# Reshaping a minibinder against a Clostridium perfringens glycosyltransferase-like protein

The starting design was a 71-residue minibinder that laid its first helix across a glycosyltransferase subfamily 4-like N-terminal domain-containing protein from Clostridium perfringens. All structures and outcomes described here were computed, and none was measured.

Target sequence: MSKNILYFTRTMGMGGTENVVLQLCEIMKKNNNVVVCSCGGINVEKLNNMGIKHYTIPDIEKKDPITIILTLRMILKVIREEKIDIVHTHHRMAAFYTRLLGKKRNIRYINTCHNTFDNKKMLTKFSYKRIELIACGEMVKKTW

Starting binder sequence: DEDEDEDEEEEEEDFKEALLNFGNEYMKMLRKEGIKFKEIKFKIEPGFYLVLNRFIDKNGNEIYKAEIIEQ

Modelled complex:
């Protein structure tokens, strides 16, 4: 059966994560409704060319409480308007947002952690402020 | 579509749940960092607030409570 899939990631700029999201969108759009949430980037044009709707949200690396609250409202609106069945997150902060949403009886939450041996990414993880303390205890979720 | 009004009520309930969960996570972070507070009030919109309270009961226990206030 067709599903409504939200790919929730940080950006649609240049990078490995963005390429994975594009590949998943291309594969899954054949039999499903696919939408993407991110703060945008150059690859939003590619999504549009594929007929995939992109919803722009604040940069999820912005961790001030007001931005988080606004982003929660925007994510919930997308989930509702698109009748989302599956939220597939591609960033630790996106996974944090899905935990805040609480149990949704008909929504499956899936997270893919895009780890590398890049020391910059490790330093970025440790440089997260108070929100990082909330997300630091989260185990890496399995990938597909 | 006739179902849009019901969807908006569900969306508001889902948002309130998410706000309370955020409030609880935010207070956990403040507690871990040793930050003491009495009340933190986030204005979502006029007349709609997320309020975080920390108080000490008669037994000396710290009590943390998140609540939605609509006026």
């Amino acid at each position: 059966m067709s599903k409504n899939i939200l790919y929730f990631t940080r950006t649609m700029g240049m990078g490995g994560t963005e390429n994975v999201v594009l590949q998943l969108c291309e594969i899954m759009k054949k039999n499903n409704n696919v939408v993407v949430c991110s703060c945008g980037g150059i690859n939003v044009e590619k999504l549009n060319n594929m007929g995939i709707k992109h919803y722009t949200i604040p940069d999820i690396e912005k961790k001030d409480p007001i931005t988080i609250i606004l982003t929660l409202r925007m994510i919930l609106k997308v989930i509702r308007e698109e009748k989302i069945d599956i939220v597939h997150t591609h960033h630790r902060m996106a996974a944090f947002y899905t935990r805040l949403l609480g149990k949704k009886r008909n929504i499956r939450y899936i997270n893919t952690c895009h780890n590398t041996f890049d020391n910059k990414k490790m330093l970025t993880k440790f440089s997260y402020k108070r929100i990082e303390l909330i997300a630091c205890g989260e185990m890496v979720k399995k990938t597909w | 579509d006739e179902d849009e009004d019901e969807d908006e009520e569900e969306e508001e309930e889902d948002f309130k749940e998410a706000l309370l969960n955020f409030g609880n996570e935010y207070m956990k972070m403040l507690r871990k960092e040793g930050i003491k507070f009495k009340e933190i009030k986030f204005k979502i919109e006029p007349g709609f607030y997320l309020v975080l309270n920390r108080f000490i009961d008669k037994n000396g226990n710290e009590i943390y409570k998140a609540e939605i206030i609509e006026q």

The acidic end of the binder helix formed salt bridges with target Arg80 and Lys104. Further along, binder Phe15, Ala18, Leu19 and Phe22 covered a nonpolar helical surface that included target Ile69, Leu72, Leu76 and Leu100. The binder's first strand added contacts with target Pro65, Ile69 and Arg73.

## Glu10→Met and Phe22→Ile

With Glu10→Met and Phe22→Ile in the binder, predicted binding was sharply reduced, and the mutant could not be placed reliably. Glu10 had paired with target Arg80, while Phe22 had covered target Pro65, Ile68, Ile69 and Leu100. Methionine lacks the charge and isoleucine the broad ring, so either loss could have mattered.

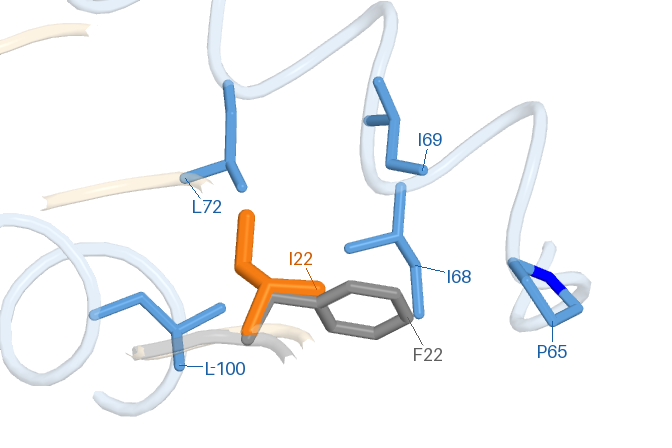
Phe22→Ile overlaid on the earlier pose near target Pro65, Ile68, Ile69 and Leu100, with the old side chain gray, the new one orange and target residues blue. Only one of the repeated predictions is pictured each time, with dashes for its possible hydrogen bonds; the text counts only contacts that most of the models share.

## Leu19→Phe, Asn21→Leu and Phe48→Trp

Together, Leu19→Phe, Asn21→Leu and Phe48→Trp were predicted to be harmful, leaving the pose uncertain. Leu19 had rested on target Ile69, and Phe48 had grazed target Arg73. Larger rings may have crowded these sites, and leucine could not reproduce Asn21's hydrogen bond to the backbone of target Leu100.

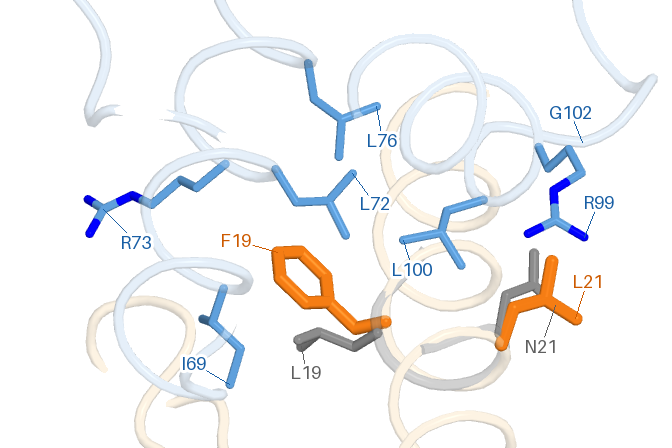
Leu19→Phe and Asn21→Leu near target Ile69, Leu72 and Leu100.

## Phe15→Asp and Leu19→Ala

Combining Phe15→Asp with Leu19→Ala greatly reduced predicted binding, and no dependable pose emerged. Phe15 had lain against target Leu72, Arg73 and Leu76, beside Leu19 on target Ile69. Putting a charge there while shortening its neighbour probably stripped away much of the nonpolar contact.

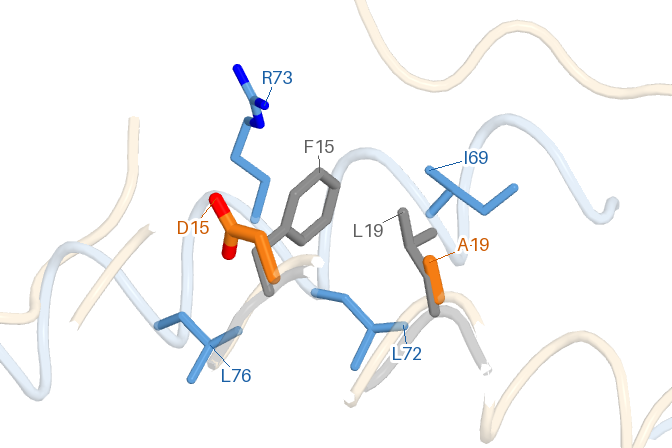
Phe15→Asp and Leu19→Ala overlaid on the earlier pose near target Ile69, Leu72, Arg73 and Leu76.

## Gln71→Asn

Gln71→Asn left predicted binding essentially unchanged. Neither amide at the binder's tail made lasting contact with the target. Binder Asp7 lost its hydrogen bond and salt bridge to target Arg80 at no evident cost. The starting design remained the running best.

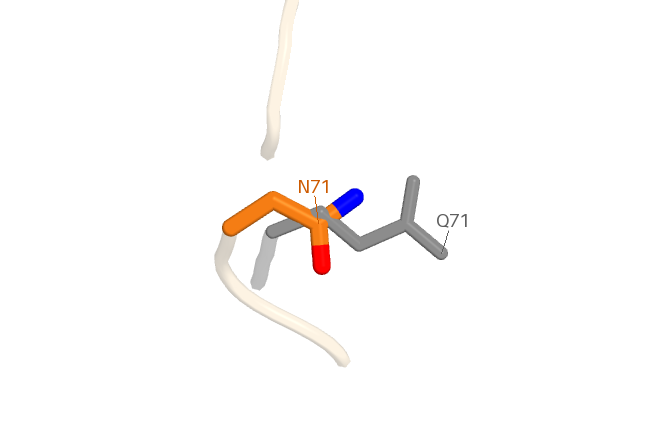
Gln71→Asn, with no target residue near enough to be shown.

## Ile44→Ala

Ile44→Ala improved predicted binding and became the running best. Isoleucine had pressed on target Ile69, whereas alanine only brushed it. Binder Glu11 gained salt bridges to target Arg73 and Arg80 and contact with Leu76, while binder Asp7 and Glu10 lost their bridges to Arg80. Less bulk on the strand may have let the helix settle differently.

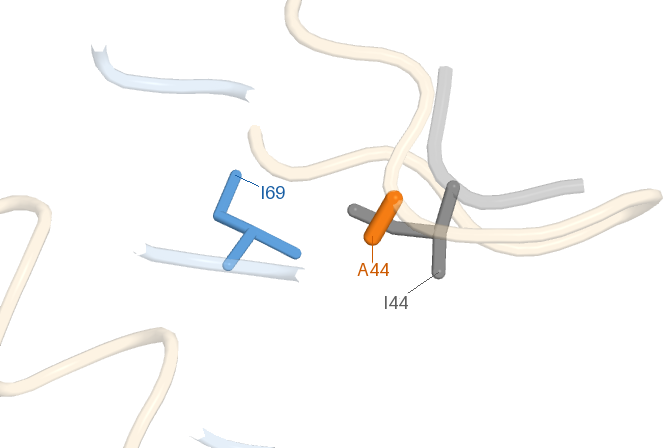
Ile44→Ala beside target Ile69.

## Glu10→Asp, Phe22→Trp and Ala44→Leu

The mutant carrying Glu10→Asp, Phe22→Trp and Ala44→Leu was predicted to bind far less well and had no trustworthy pose. Glu10 had only skimmed target Arg105. The other replacements both added bulk around target Ile69, where Phe22 already fitted, so crowding was a plausible cause.

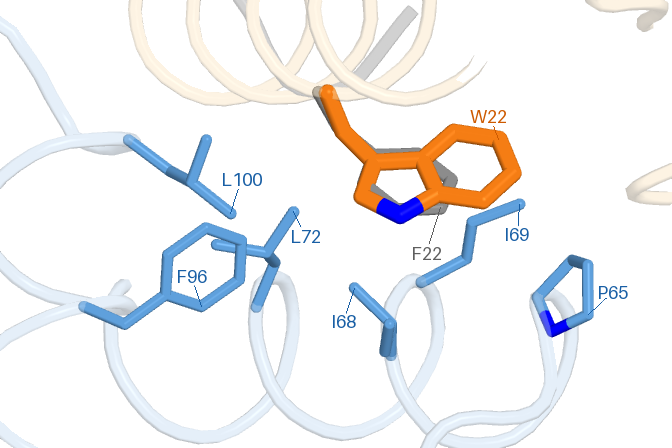
Phe22→Trp among target Pro65, Ile68, Ile69 and Leu100.

## Asp14→Tyr and Asn21→Leu

Asp14→Tyr with Asn21→Leu was predicted to be very harmful. Tyr14 lay against target Lys104 and Arg105, giving up aspartate's salt bridge to Arg105 and its contact with Leu76. Leu21 still touched target Leu100 but could not hydrogen-bond to its backbone. Binder Phe15 and Ala18 also lost contacts. Both mutants containing Leu21 had fared poorly, casting suspicion on the missing bond.

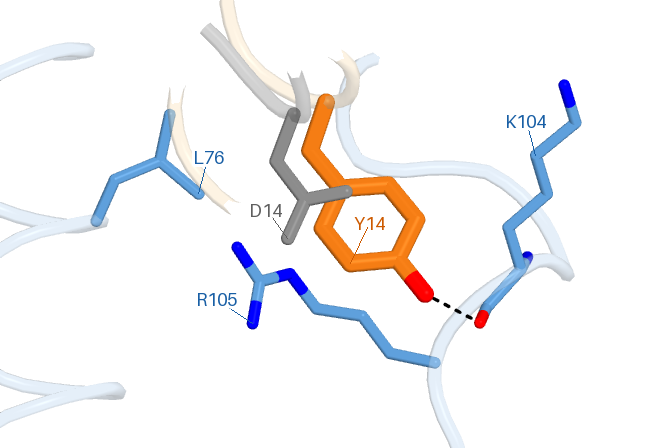
Asp14→Tyr near target Leu76, Lys104 and Arg105.

## Asp7→Glu, Glu25→Arg and Tyr26→Ser

After Asp7→Glu, Glu25→Arg and Tyr26→Ser, predicted binding was much reduced and the placement became unreliable. The original residues had touched target Arg80, Phe96 and Pro65, respectively. Serine removed a ring from the proline, and arginine brought positive charge to an already basic surface, either of which could have hurt.

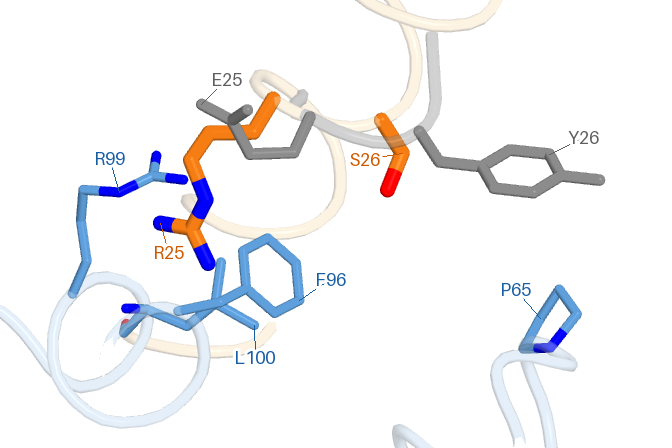
Glu25→Arg and Tyr26→Ser overlaid on the earlier pose near target Pro65, Phe96, Arg99 and Leu100.

## Glu11→Tyr and Phe15→Tyr

Glu11→Tyr and Phe15→Tyr were jointly predicted to be harmless, though not helpful, and were not kept. Tyr11 traded salt bridges with target Arg73 and Arg80 for a hydrogen bond to the Arg73 backbone, and lay along target Leu76, Lys77 and Arg80. Tyr15 kept similar packing and hydrogen-bonded to the backbone of target Ile69. These gains apparently offset the lost charge pairs.

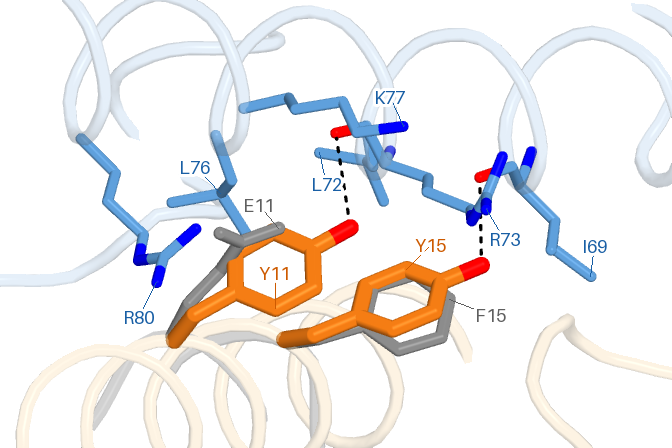
Glu11→Tyr and Phe15→Tyr along target Ile69, Arg73, Leu76, Lys77 and Arg80.

## Asn24→Met, Glu25→Phe and Glu67→Gln

The replacements Asn24→Met, Glu25→Phe and Glu67→Gln improved predicted binding, and all passed into the running best. Binder positions 24 and 67 had no persistent target contact before or after. Position 25 stayed against target Phe96, which should suit an aromatic ring better than a carboxylate, although that replacement was not tested alone.

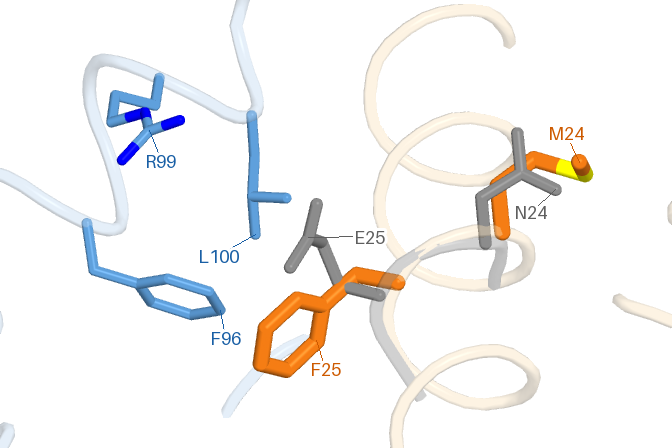
Glu25→Phe and Asn24→Met near target Phe96, Arg99 and Leu100.

## Glu12→Asn, Glu13→Asn and Leu50→Phe

With Glu12→Asn, Glu13→Asn and Leu50→Phe, predicted binding fell steeply. Position 12 exchanged a salt bridge to target Arg73 for a hydrogen bond, position 13 remained clear of the target, and position 50 still only grazed target Ile69. Binder Asp7, Phe15 and Phe42 lost some packing, but the contacts did not clearly explain so large a decline.

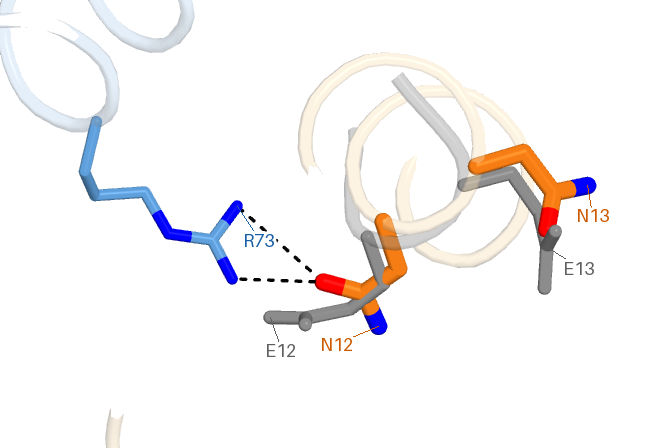
Glu12→Asn and Glu13→Asn with target Arg73.

## Glu10→Phe, Leu19→Asp and Leu50→Met

Glu10→Phe, Leu19→Asp and Leu50→Met were predicted to be strongly harmful as a set, and the pose was left in doubt. Phenylalanine could not keep Glu10's salt bridge to target Arg105. Aspartate put a charge where Leu19 had met target Ile69, probably a greater disturbance than the conservative change at position 50, which had scarcely reached that residue.

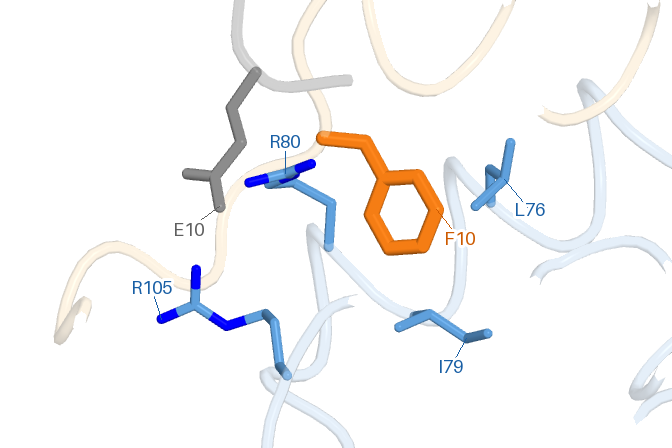
Glu10→Phe overlaid on the earlier pose near target Leu76, Arg80 and Arg105.

## Glu12→Asn, Asp14→Tyr and Lys65→Ser

Predicted binding was improved by Glu12→Asn, Asp14→Tyr and Lys65→Ser, giving a new running best. The pose shifted, and binder Glu10 lost its bridge to target Arg105. Asn12 hydrogen-bonded to target Arg73 in place of a salt bridge. Tyr14 kept aspartate's contacts with target Leu76 and Lys104 and added Arg105, while Ser65 newly reached target Met139.

Asn12 and Tyr14 had each appeared in a poorer mutant, so those declines probably arose from the accompanying replacements or the different context.

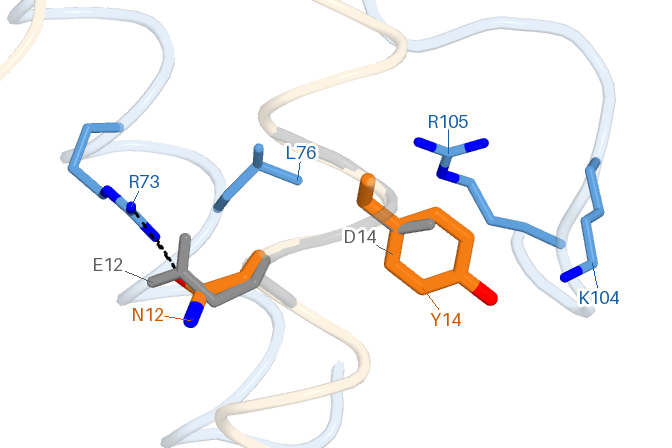
Asp14→Tyr and Glu12→Asn near target Arg73, Leu76, Lys104 and Arg105, with the old binder overlaid on the new pose.

## Glu8→Asp, Phe22→His and Tyr64→Met

Introducing Glu8→Asp, Phe22→His and Tyr64→Met heavily reduced predicted binding, with no convincing placement. Glu8 had only brushed target Arg80. Tyr64 had rested on target Trp144 and shared a backbone hydrogen bond with target Lys142. Losing that ring may have mattered, as may putting polar histidine into the nonpolar site of Phe22.

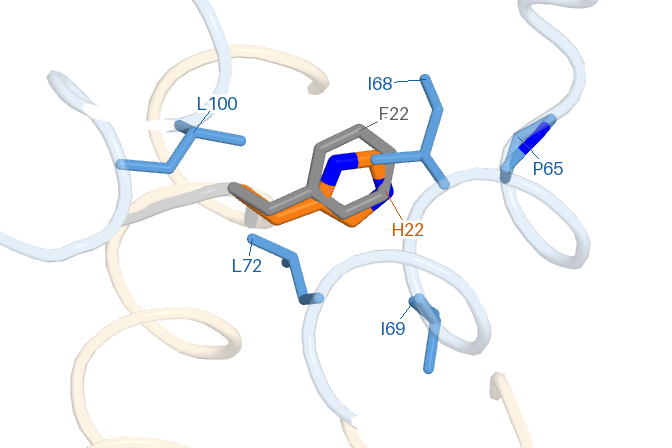
Phe22→His overlaid on the earlier pose among target Pro65, Ile68, Ile69 and Leu100.

## Phe48→Met and Ile68→Val

Phe48→Met and Ile68→Val were predicted to be helpful, and this mutant took over as the running best. Met48 lightly touched target Arg73, where phenylalanine had made no stable contact, and binder position 68 had none in either form. Binder Phe25 gained contact with target Phe126. The benefit may have been indirect, as the replaced residues explained little.

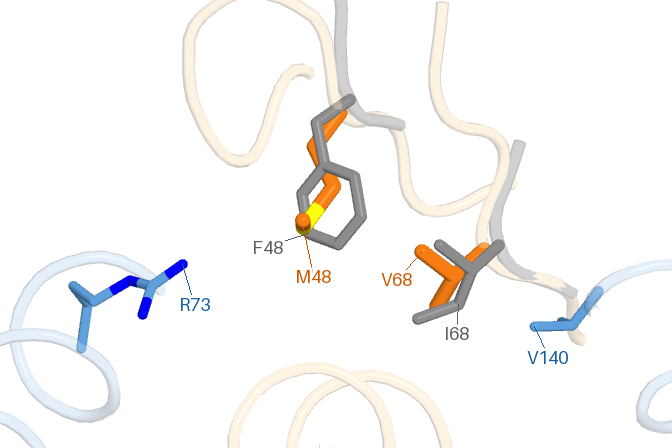
Ile68→Val and Phe48→Met with target Arg73 and Val140, the old binder overlaid on the new pose.

## Tyr14→Arg, Tyr26→Gln and Met48→Glu

Tyr14→Arg, Tyr26→Gln and Met48→Glu brought a large reduction in predicted binding. The pose moved. Arg14 kept tyrosine's packing and hydrogen-bonded to target Tyr109 and the Gly102 backbone, but placed its positive charge near target Lys104. Gln26 largely withdrew from target Pro65, and Glu48 no longer reached target Arg73. Repulsion and lost packing probably outweighed the new bonds.

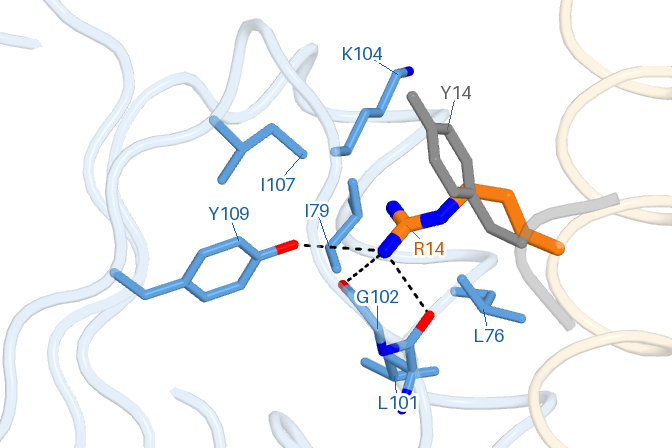
Tyr14→Arg near target Leu76, Gly102, Lys104 and Tyr109.

## Phe15→Leu, Tyr26→Trp and Ala66→Glu

For Phe15→Leu, Tyr26→Trp and Ala66→Glu, predicted binding was severely reduced and the binder's position was unresolved. Phe15 had spanned target Ile69, Leu72, Arg73 and Leu76, perhaps too wide a patch for leucine. Tryptophan may also have fitted poorly where Tyr26 met target Pro65. Binder Ala66 had made no regular target contact.

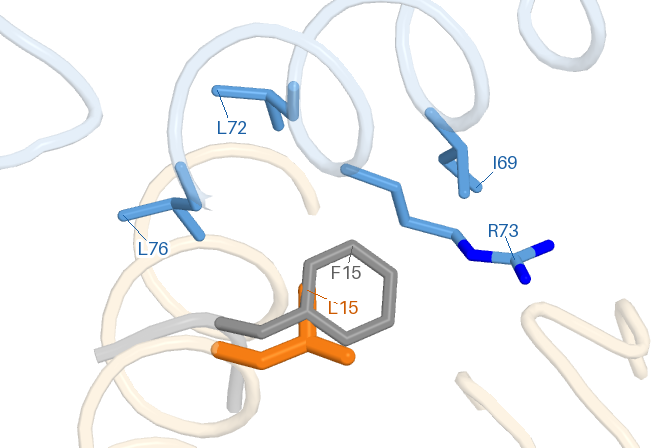
Phe15→Leu near target Ile69, Leu72, Arg73 and Leu76.

## Glu17→Tyr and Phe22→Met

The pair Glu17→Tyr and Phe22→Met was predicted to be markedly harmful. Tyr17 settled against target Leu101, Gly102 and Leu133, in an area glutamate had only skimmed. Met22 touched the same target residues as phenylalanine. The contacts therefore did not explain the decline, though a flexible chain may have filled the site less well than a rigid ring.

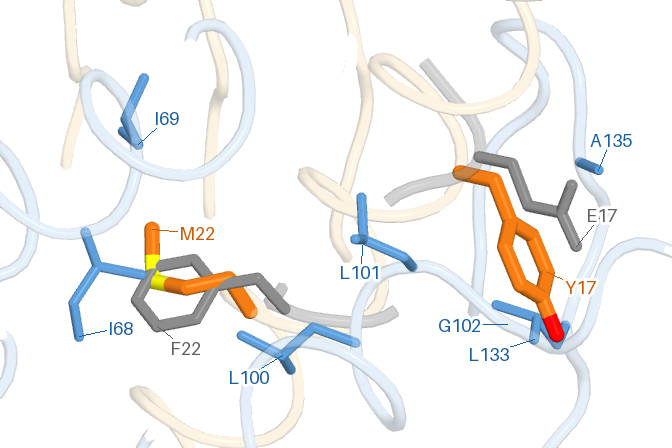
Phe22→Met and Glu17→Tyr near target Ile68, Ile69, Leu100, Leu101 and Leu133.

## The resulting design

The best design overall was the Phe48→Met and Ile68→Val mutant, which also carried Glu12→Asn, Asp14→Tyr, Asn24→Met, Glu25→Phe, Ile44→Ala, Lys65→Ser and Glu67→Gln. Its interface was modelled with confidence, and its predicted binding was greatly improved over the start.

Final binder sequence: DEDEDEDEEEENEYFKEALLNFGMFYMKMLRKEGIKFKEIKFKAEPGMYLVLNRFIDKNGNEIYSAQVIEQ

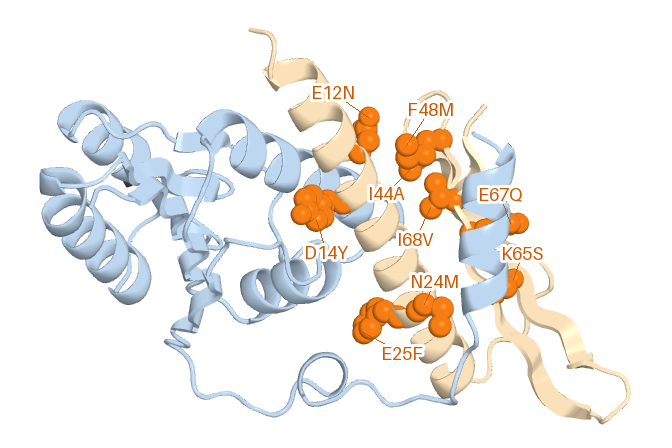
The final complex, with the target pale blue, the binder pale orange and side chains that differ from the start as orange spheres.

## What this target wants from a binder

The predictions favored a nonpolar helix face, with binder Phe15, Ala18, Leu19 and Phe22 covering the target surface from Pro65 to Leu76 and around Leu100. Every mutant that replaced Leu19 or Phe22 fared worse, although each carried other changes. Position 15 tolerated tyrosine alongside Tyr11.

Around this core, the favored design had binder Asn21 bonding to the target Leu100 backbone, and aromatic rings at positions 14, 25 and 26 against target Lys104, Phe96 and Pro65, respectively. Acidic or hydrogen-bonding side chains at binder positions 7, 11, 12 and 45 suited the basic rim of target Arg73, Arg80 and Lys83. The clearest single preference was for alanine over isoleucine at binder position 44.

As far as combined replacements can show, the predictions argued against charge at binder positions 15 and 19, arginine near the target's basic residues, extra bulk around target Ile69, and giving up the Asn21 hydrogen bond.